Student: What is the target, and how does the starting design sit on it?

Tutor: The target is BrxF, a P-loop-containing protein of the BREX-3 system in Clostridia: MGRIIQYRLLQSENQTGLMRPVVYCDEKYCESLQQVSLNEKMAALLIKIKPERRTMRLERCFQEVLTNIPENSCIRDFDVLFNPAYKIDVLQLLTVANRSKSFSVLWPGTVADGKLVYAEDGYADYKEYDVEQYDITCVV

The starting design is a 68-residue minibinder: MTKEEAIKVLEEMKKEGKILAFAVDDDGNSQVILRIKDSGIPPVHNEEIPNAFDLTPEELKETVEKLR

Here is the predicted structure of the unmutated complex.
């Protein structure tokens, strides 16, 4: 399903054959793209919602943010989605959203051993995502 | 302090890398998004600071620093 490819090989790939979204693991690969930071946009919506209702409204807030960004933007800085209180699969959220809005992603964590990683072991928001389990193209 | 002053304080903290993002409403509530370091306590990614307008800029900074 998902693939990890090196950036220099991305240009030789058939772009129509790539699984979307494309997930970049280094900011230098996104420098030519229009980048949109999500943390503040999400905070601005979530502050209007009572804390106990934020989990059920989170996906709606995310879709509202995506509605207002340019098509084909590279979205970045979405640490807010990893709050363990929300109990969501962030990569699944991104793959589902990419079915109706074209964007790429700059991963806010690291990549190691075939996995996208957020935070560090021992932190309550630590997450690992096995790239092969998702419909993405991870670029390193 | 005013909403504009609170935004200035939080924007400076964001520029210093102490918080990732923030929002401030018209009632003085602030939401900050941060990474918890050196803690085994559950993360506080969306921490609310009620009545921020009743704080001084230094008190707001100190409140945010305690969350880090």
């Amino acid at each position: 399903m998902g693939r990890i490819i090196q950036y220099r090989l991305l240009q030789s790939e058939n772009q129509t054959g790539l699984m979307r979204p494309v997930v970049y693991c280094d900011e230098k690969y996104c420098e030519s793209l229009q980048q949109v930071s999500l943390n503040e946009k999400m905070a601005a919506l979530l502050i209007k919602i009572k804390p106990e209702r934020r989990t059920m409204r989170l996906e709606r807030c995310f879709q509202e943010v995506l509605t207002n960004i340019p098509e084909n933007s590279c979205i970045r800085d979405f640490d807010v989605l990893f709050n363990p209180a929300y109990k969501i699969d962030v990569l699944q959220l991104l793959t589902v959203a990419n079915r109706s809005k074209s964007f790429s992603v700059l991963w806010p964590g690291t990549v190691a051993d075939g996995k996208l990683v957020y935070a560090e072991d021992g932190y309550a928001d630590y997450k690992e995502y096995d790239v092969e389990q998702y419909d993405i193209t991870c670029v390193v | 302090m005013t909403k504009e002053e609170a935004i200035k304080v939080l924007e400076e903290m964001k520029k210093e890398g102490k918080i990732l993002a923030f929002a401030v409403d018209d009632d003085g509530n602030s939401q900050v998004i941060l990474r918890i370091k050196d803690s085994g306590i559950p993360p506080v990614h969306n921490e609310e600071i009620p009545n921020a307008f009743d704080l001084t800029p230094e008190e707001l900074k100190e409140t945010v620093e305690k969350l880090r």

Every structure and binding effect here is computed, not measured. The binder's first two strands lie against the target's helical residues N39, E40, A43 and I47. Its third strand reaches the target's R54, N83, Y86 and D125.

Student: What does the mutant K14P/I33V/K37V do?

Tutor: It is predicted to bind more weakly, and no reliable pose emerges. In the template, K14 forms a salt bridge with target E40, I33 rests against target N39, A43 and V80, and K37 grazes target Y123. Proline may disrupt the binder's helix, and valine fills less space than isoleucine, but the effects cannot be separated.

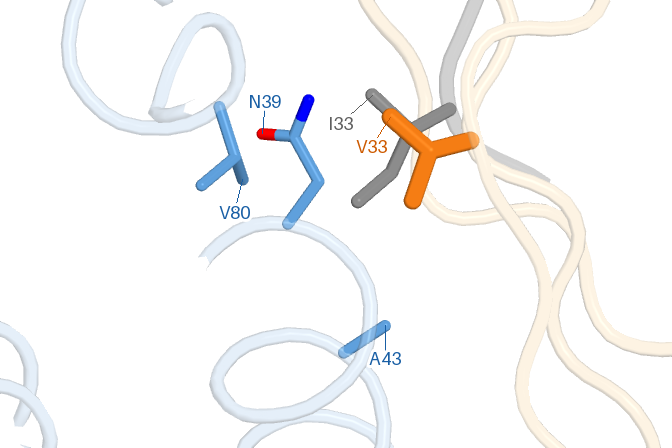
I33V beside target N39, A43 and V80, with the old side chain gray, the new one orange and target residues blue. Only one of the repeated predictions is pictured each time, with dashes for its possible hydrogen bonds; the text counts only contacts that most of the models share.

Student: And K14H/A21K/I33Y?

Tutor: Weaker binding is predicted, again with an uncertain pose. A21 sits against target N39 and E40, so larger residues there and at 33 may crowd the target's helix.

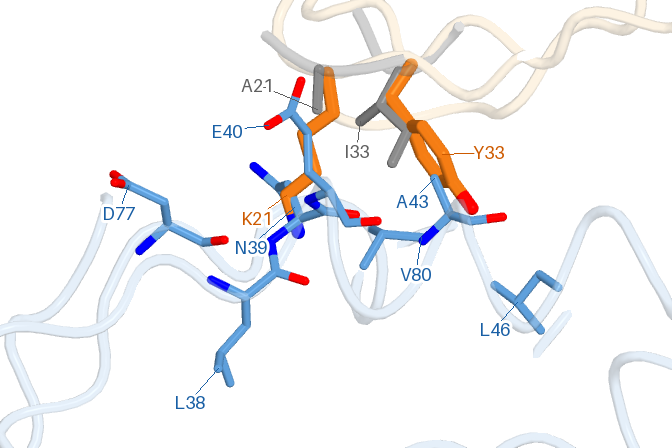
A21K and I33Y laid onto the template's pose, with target residues including N39, E40, A43 and V80.

Student: What about D25E?

Tutor: This mutant is predicted to bind more weakly. D25 touches target I47. Glutamate keeps the charge and adds length, but without a dependable pose the cause is unclear.

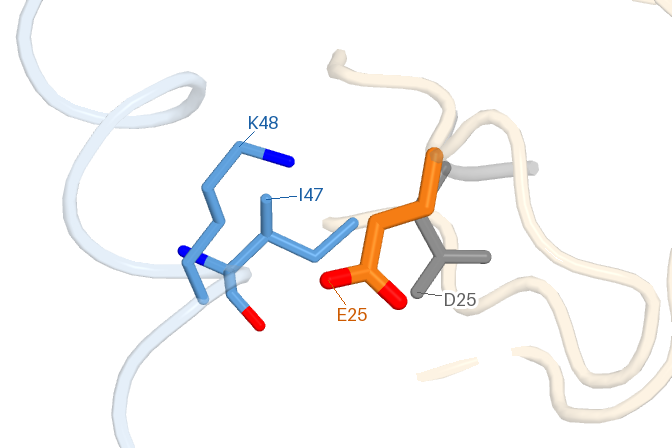
D25E with target I47 and K48.

Student: What happens with N46D?

Tutor: It is predicted to bind far more tightly and becomes the template. N46 hydrogen-bonds to target N83 and Y86, whereas D46 only brushes target A124, so its own contacts do not explain the gain. The binder shifts, bringing its A23 against target A44 and its I36 against target P84 and A124.

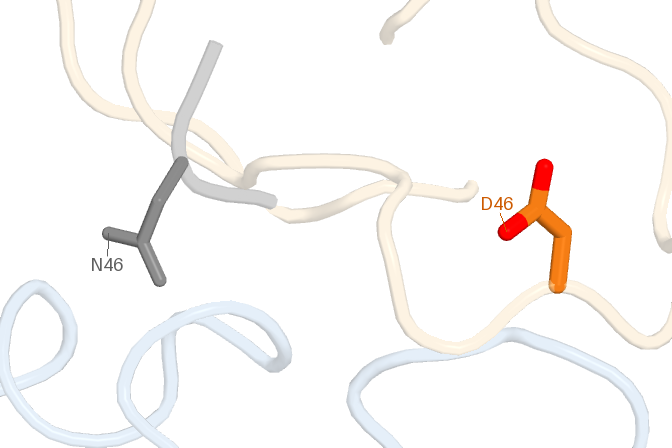
N46D, with the old binder laid onto the new pose.

Student: How does L20K fare?

Tutor: The prediction is much weaker binding. Lysine keeps leucine's contact with target D79 and adds a salt bridge. However, the pose moves, and the binder's R35 loses its own bridge to D79 and its hydrogen bonds to target Y118 and the P108 backbone. The two positive side chains may compete for one aspartate.

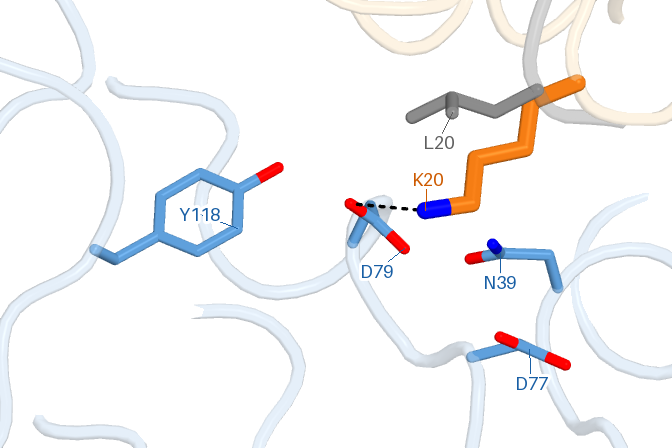
L20K with target N39, D77, D79 and Y118.

Student: And E47V?

Tutor: It is predicted to bind far more weakly. The binder's E47 only skims target P84, A85 and K87, and valine makes no lasting contact. Such light contacts explain little, though the binder shifts and its R35 again leaves target D79.

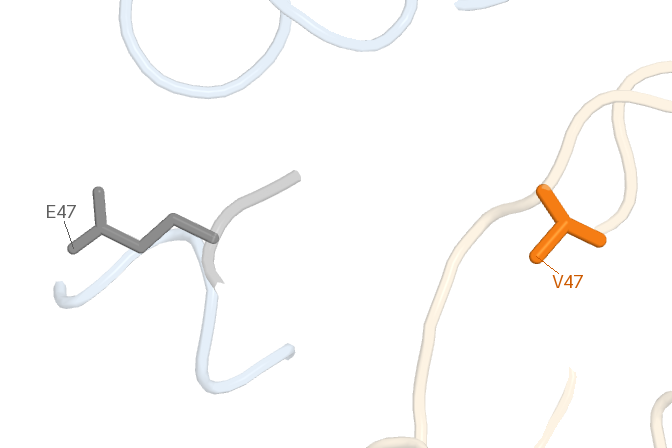
E47V, with the old binder laid onto the new pose.

Student: What does D27N/S30A/D46N do?

Tutor: Predicted binding is much weaker. Position 27 stays off the target, and 30 grazes target I47 either way. Residue 46 moves from target A124 to faint contact with target L46, R54, V80 and Y86. Undoing N46D is a likely cause, though this mutant does not isolate it.

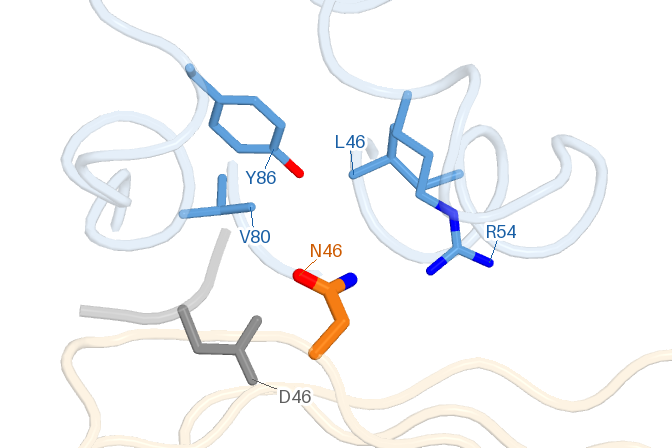
D46N, with the old binder laid onto the new pose, beside target L46, R54, V80 and Y86.

Student: What about L20K/F22L/K37L?

Tutor: This combination is predicted to bind far more weakly. K20 bridges to target D77 and D79, but the pose changes. Position 22 loses its backbone hydrogen bond to target E40, and 37 loses contact with target E120 and Y123. The new charge pairs apparently cannot compensate.

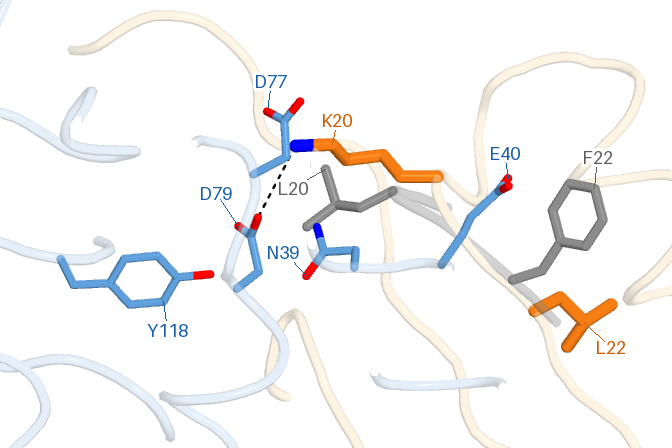
L20K and F22L with target N39, E40, D77, D79 and Y118.

Student: And Q31N?

Tutor: Much weaker binding is expected. The shorter amide keeps glutamine's contacts with target A43 and I47 and adds a hydrogen bond to the A43 backbone. Forming it may pull the binder out of place, since the pose shifts and the binder's R35 parts from target D79 and P108.

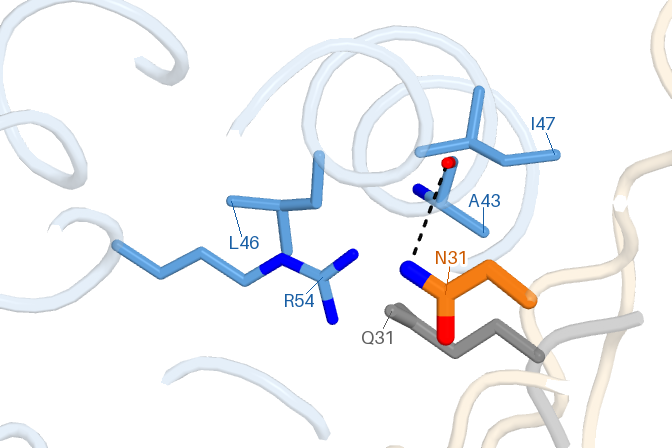
Q31N with target A43, L46, I47 and R54.

Student: How does N51I fare?

Tutor: It is predicted to bind more weakly. N51, in a binder loop, touches target N83 and hydrogen-bonds to the backbone of target D79. Isoleucine reaches further, to target V80, F82 and D125, but cannot make that bond. A greasy side chain may be a poor trade among these polar groups.

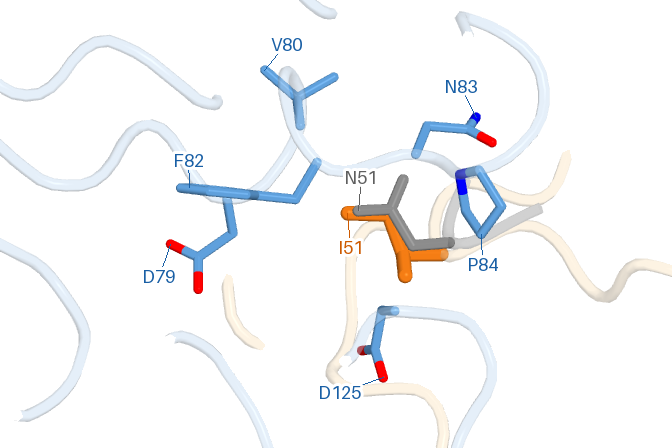
N51I with target D79, V80, F82, N83, P84 and D125.

Student: What happens with L20K/P43L/E48M?

Tutor: It is predicted to bind more tightly, and all three edits enter the template. K20 bridges to target D79. Position 43 moves from target Y123 to lie against target P84, A124 and D125, and 48, previously without a stable contact, meets target I47. The binder resettles, with its Q31 hydrogen-bonding to target R54. The added hydrophobic contacts may support a pose that suits K20, but no single edit can take the credit.

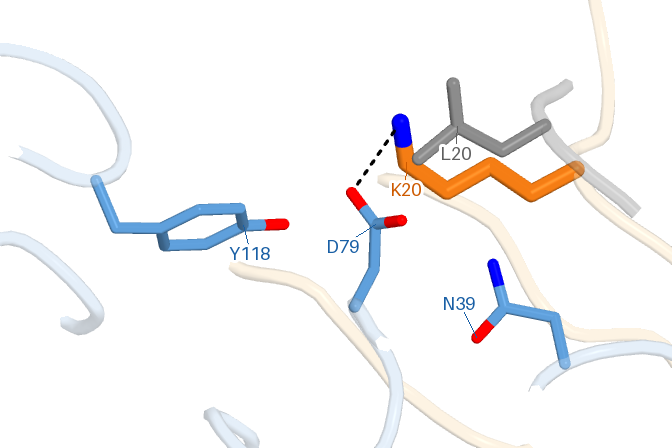
L20K with target N39, D79 and Y118.

Student: What about D25T?

Tutor: The mutant is predicted to bind much more weakly. Position 25 leaves target I47 for target A43 and A44. The binder's N29 also loses I47, and its P42 loses a backbone hydrogen bond with target A124. Since glutamate also fares poorly, both length and charge may matter here.

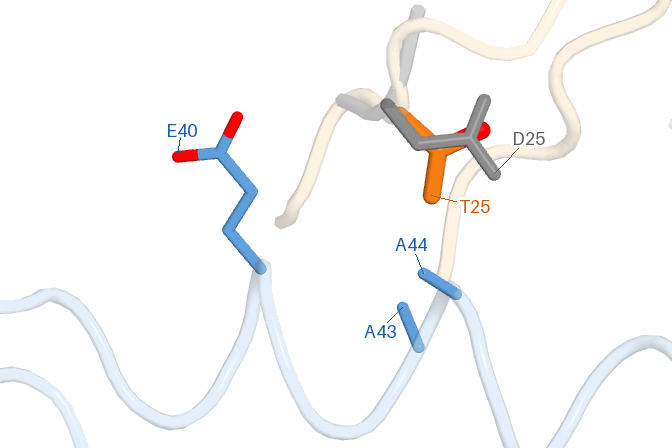
D25T, with the old binder laid onto the new pose, beside target E40, A43 and A44.

Student: And I33W/P42W/L43Y?

Tutor: Far weaker binding is predicted. Positions 42 and 43 keep their partners, while 33 trades target N39 for target L46. The binder's A21, N29 and Q31 lose contacts with the target's helix. Perhaps the rings are too bulky, though which one matters is unresolved.

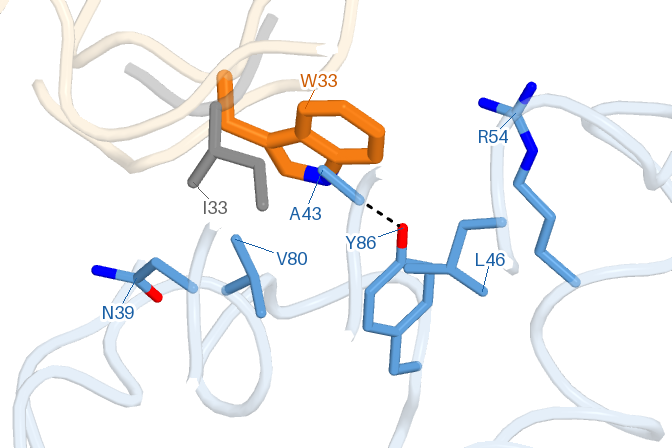
I33W with target N39, A43, L46, R54, V80 and Y86.

Student: What does D46N do alone?

Tutor: It is predicted to bind far more weakly. In this template, D46 forms a salt bridge with target R54, hydrogen-bonds to target R54, N83 and Y86, and nestles against target L46 and V80. Asparagine keeps only the Y86 bond. The two are nearly the same size, which points to the negative charge as the anchor.

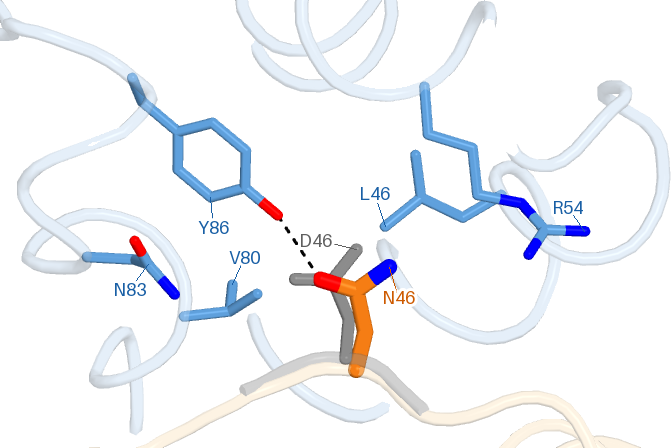
D46N with target L46, R54, V80, N83 and Y86.

Student: And K20L?

Tutor: Predicted binding weakens. Leucine still touches target D79 but forms no salt bridge, and the binder's D46 loses target V80 and its backbone bond to target R54. So lysine helps here although it hurts an earlier template, suggesting that its value depends on the pose.

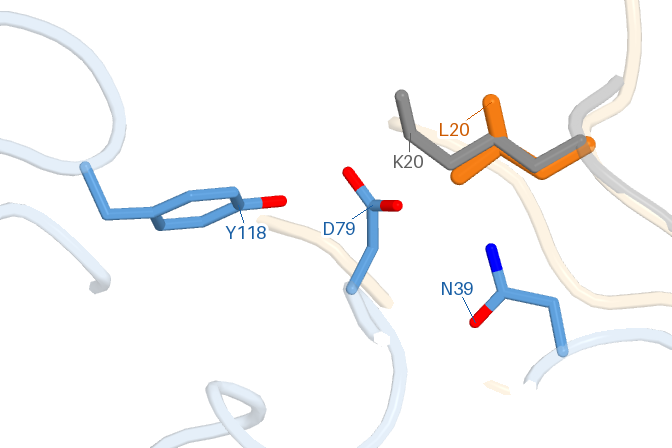
K20L with target N39, D79 and Y118.

Student: What about A23L?

Tutor: It is predicted to bind much more weakly. Alanine touches target A43, and leucine adds target A44 and I47. Yet the binder's I33 loses A43, and its D46 loses the backbone bond to target R54. The larger side chain probably props the surfaces apart.

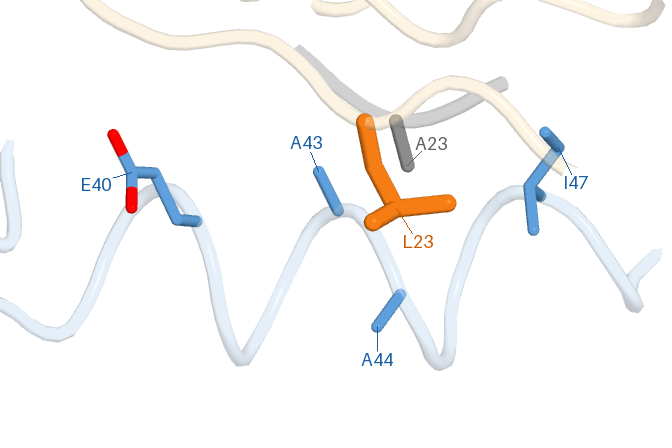
A23L with target E40, A43, A44 and I47.

Student: Which design comes out best overall?

Tutor: The one carrying L20K/P43L/N46D/E48M, which has a confident modelled interface and is predicted to bind far more tightly than the start: MTKEEAIKVLEEMKKEGKIKAFAVDDDGNSQVILRIKDSGIPLVHDEMIPNAFDLTPEELKETVEKLR

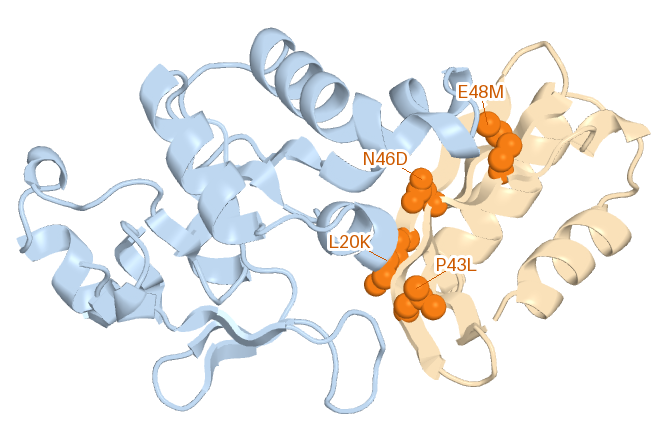
The final complex, with the target pale blue, the binder pale orange and side chains that differ from the start as orange spheres.

Student: What does this target want from a binder?

Tutor: The predictions most clearly favor aspartate at binder position 46, facing target R54, N83 and Y86. Against the target's helix around A43 and I47, they favor a small alanine at 23, aspartate at 25 and glutamine at 31. A21 and I33 also fit there, though they change only in combinations.

Lysine at 20 is favored opposite target D79 when accompanied by the hydrophobic L43 and M48, whose separate contributions are unknown. The modelled interface also uses binder K14 against target E40, binder R35 against target Y118 and D125, and backbone hydrogen bonds from binder 42 and 44 to target A124 and D125.

The predictions argue against neutralizing 46, adding bulk against the target's helix, or replacing the binder's polar E47 and N51 with branched hydrophobic residues. An extra contact is often a poor bargain when it displaces existing ones.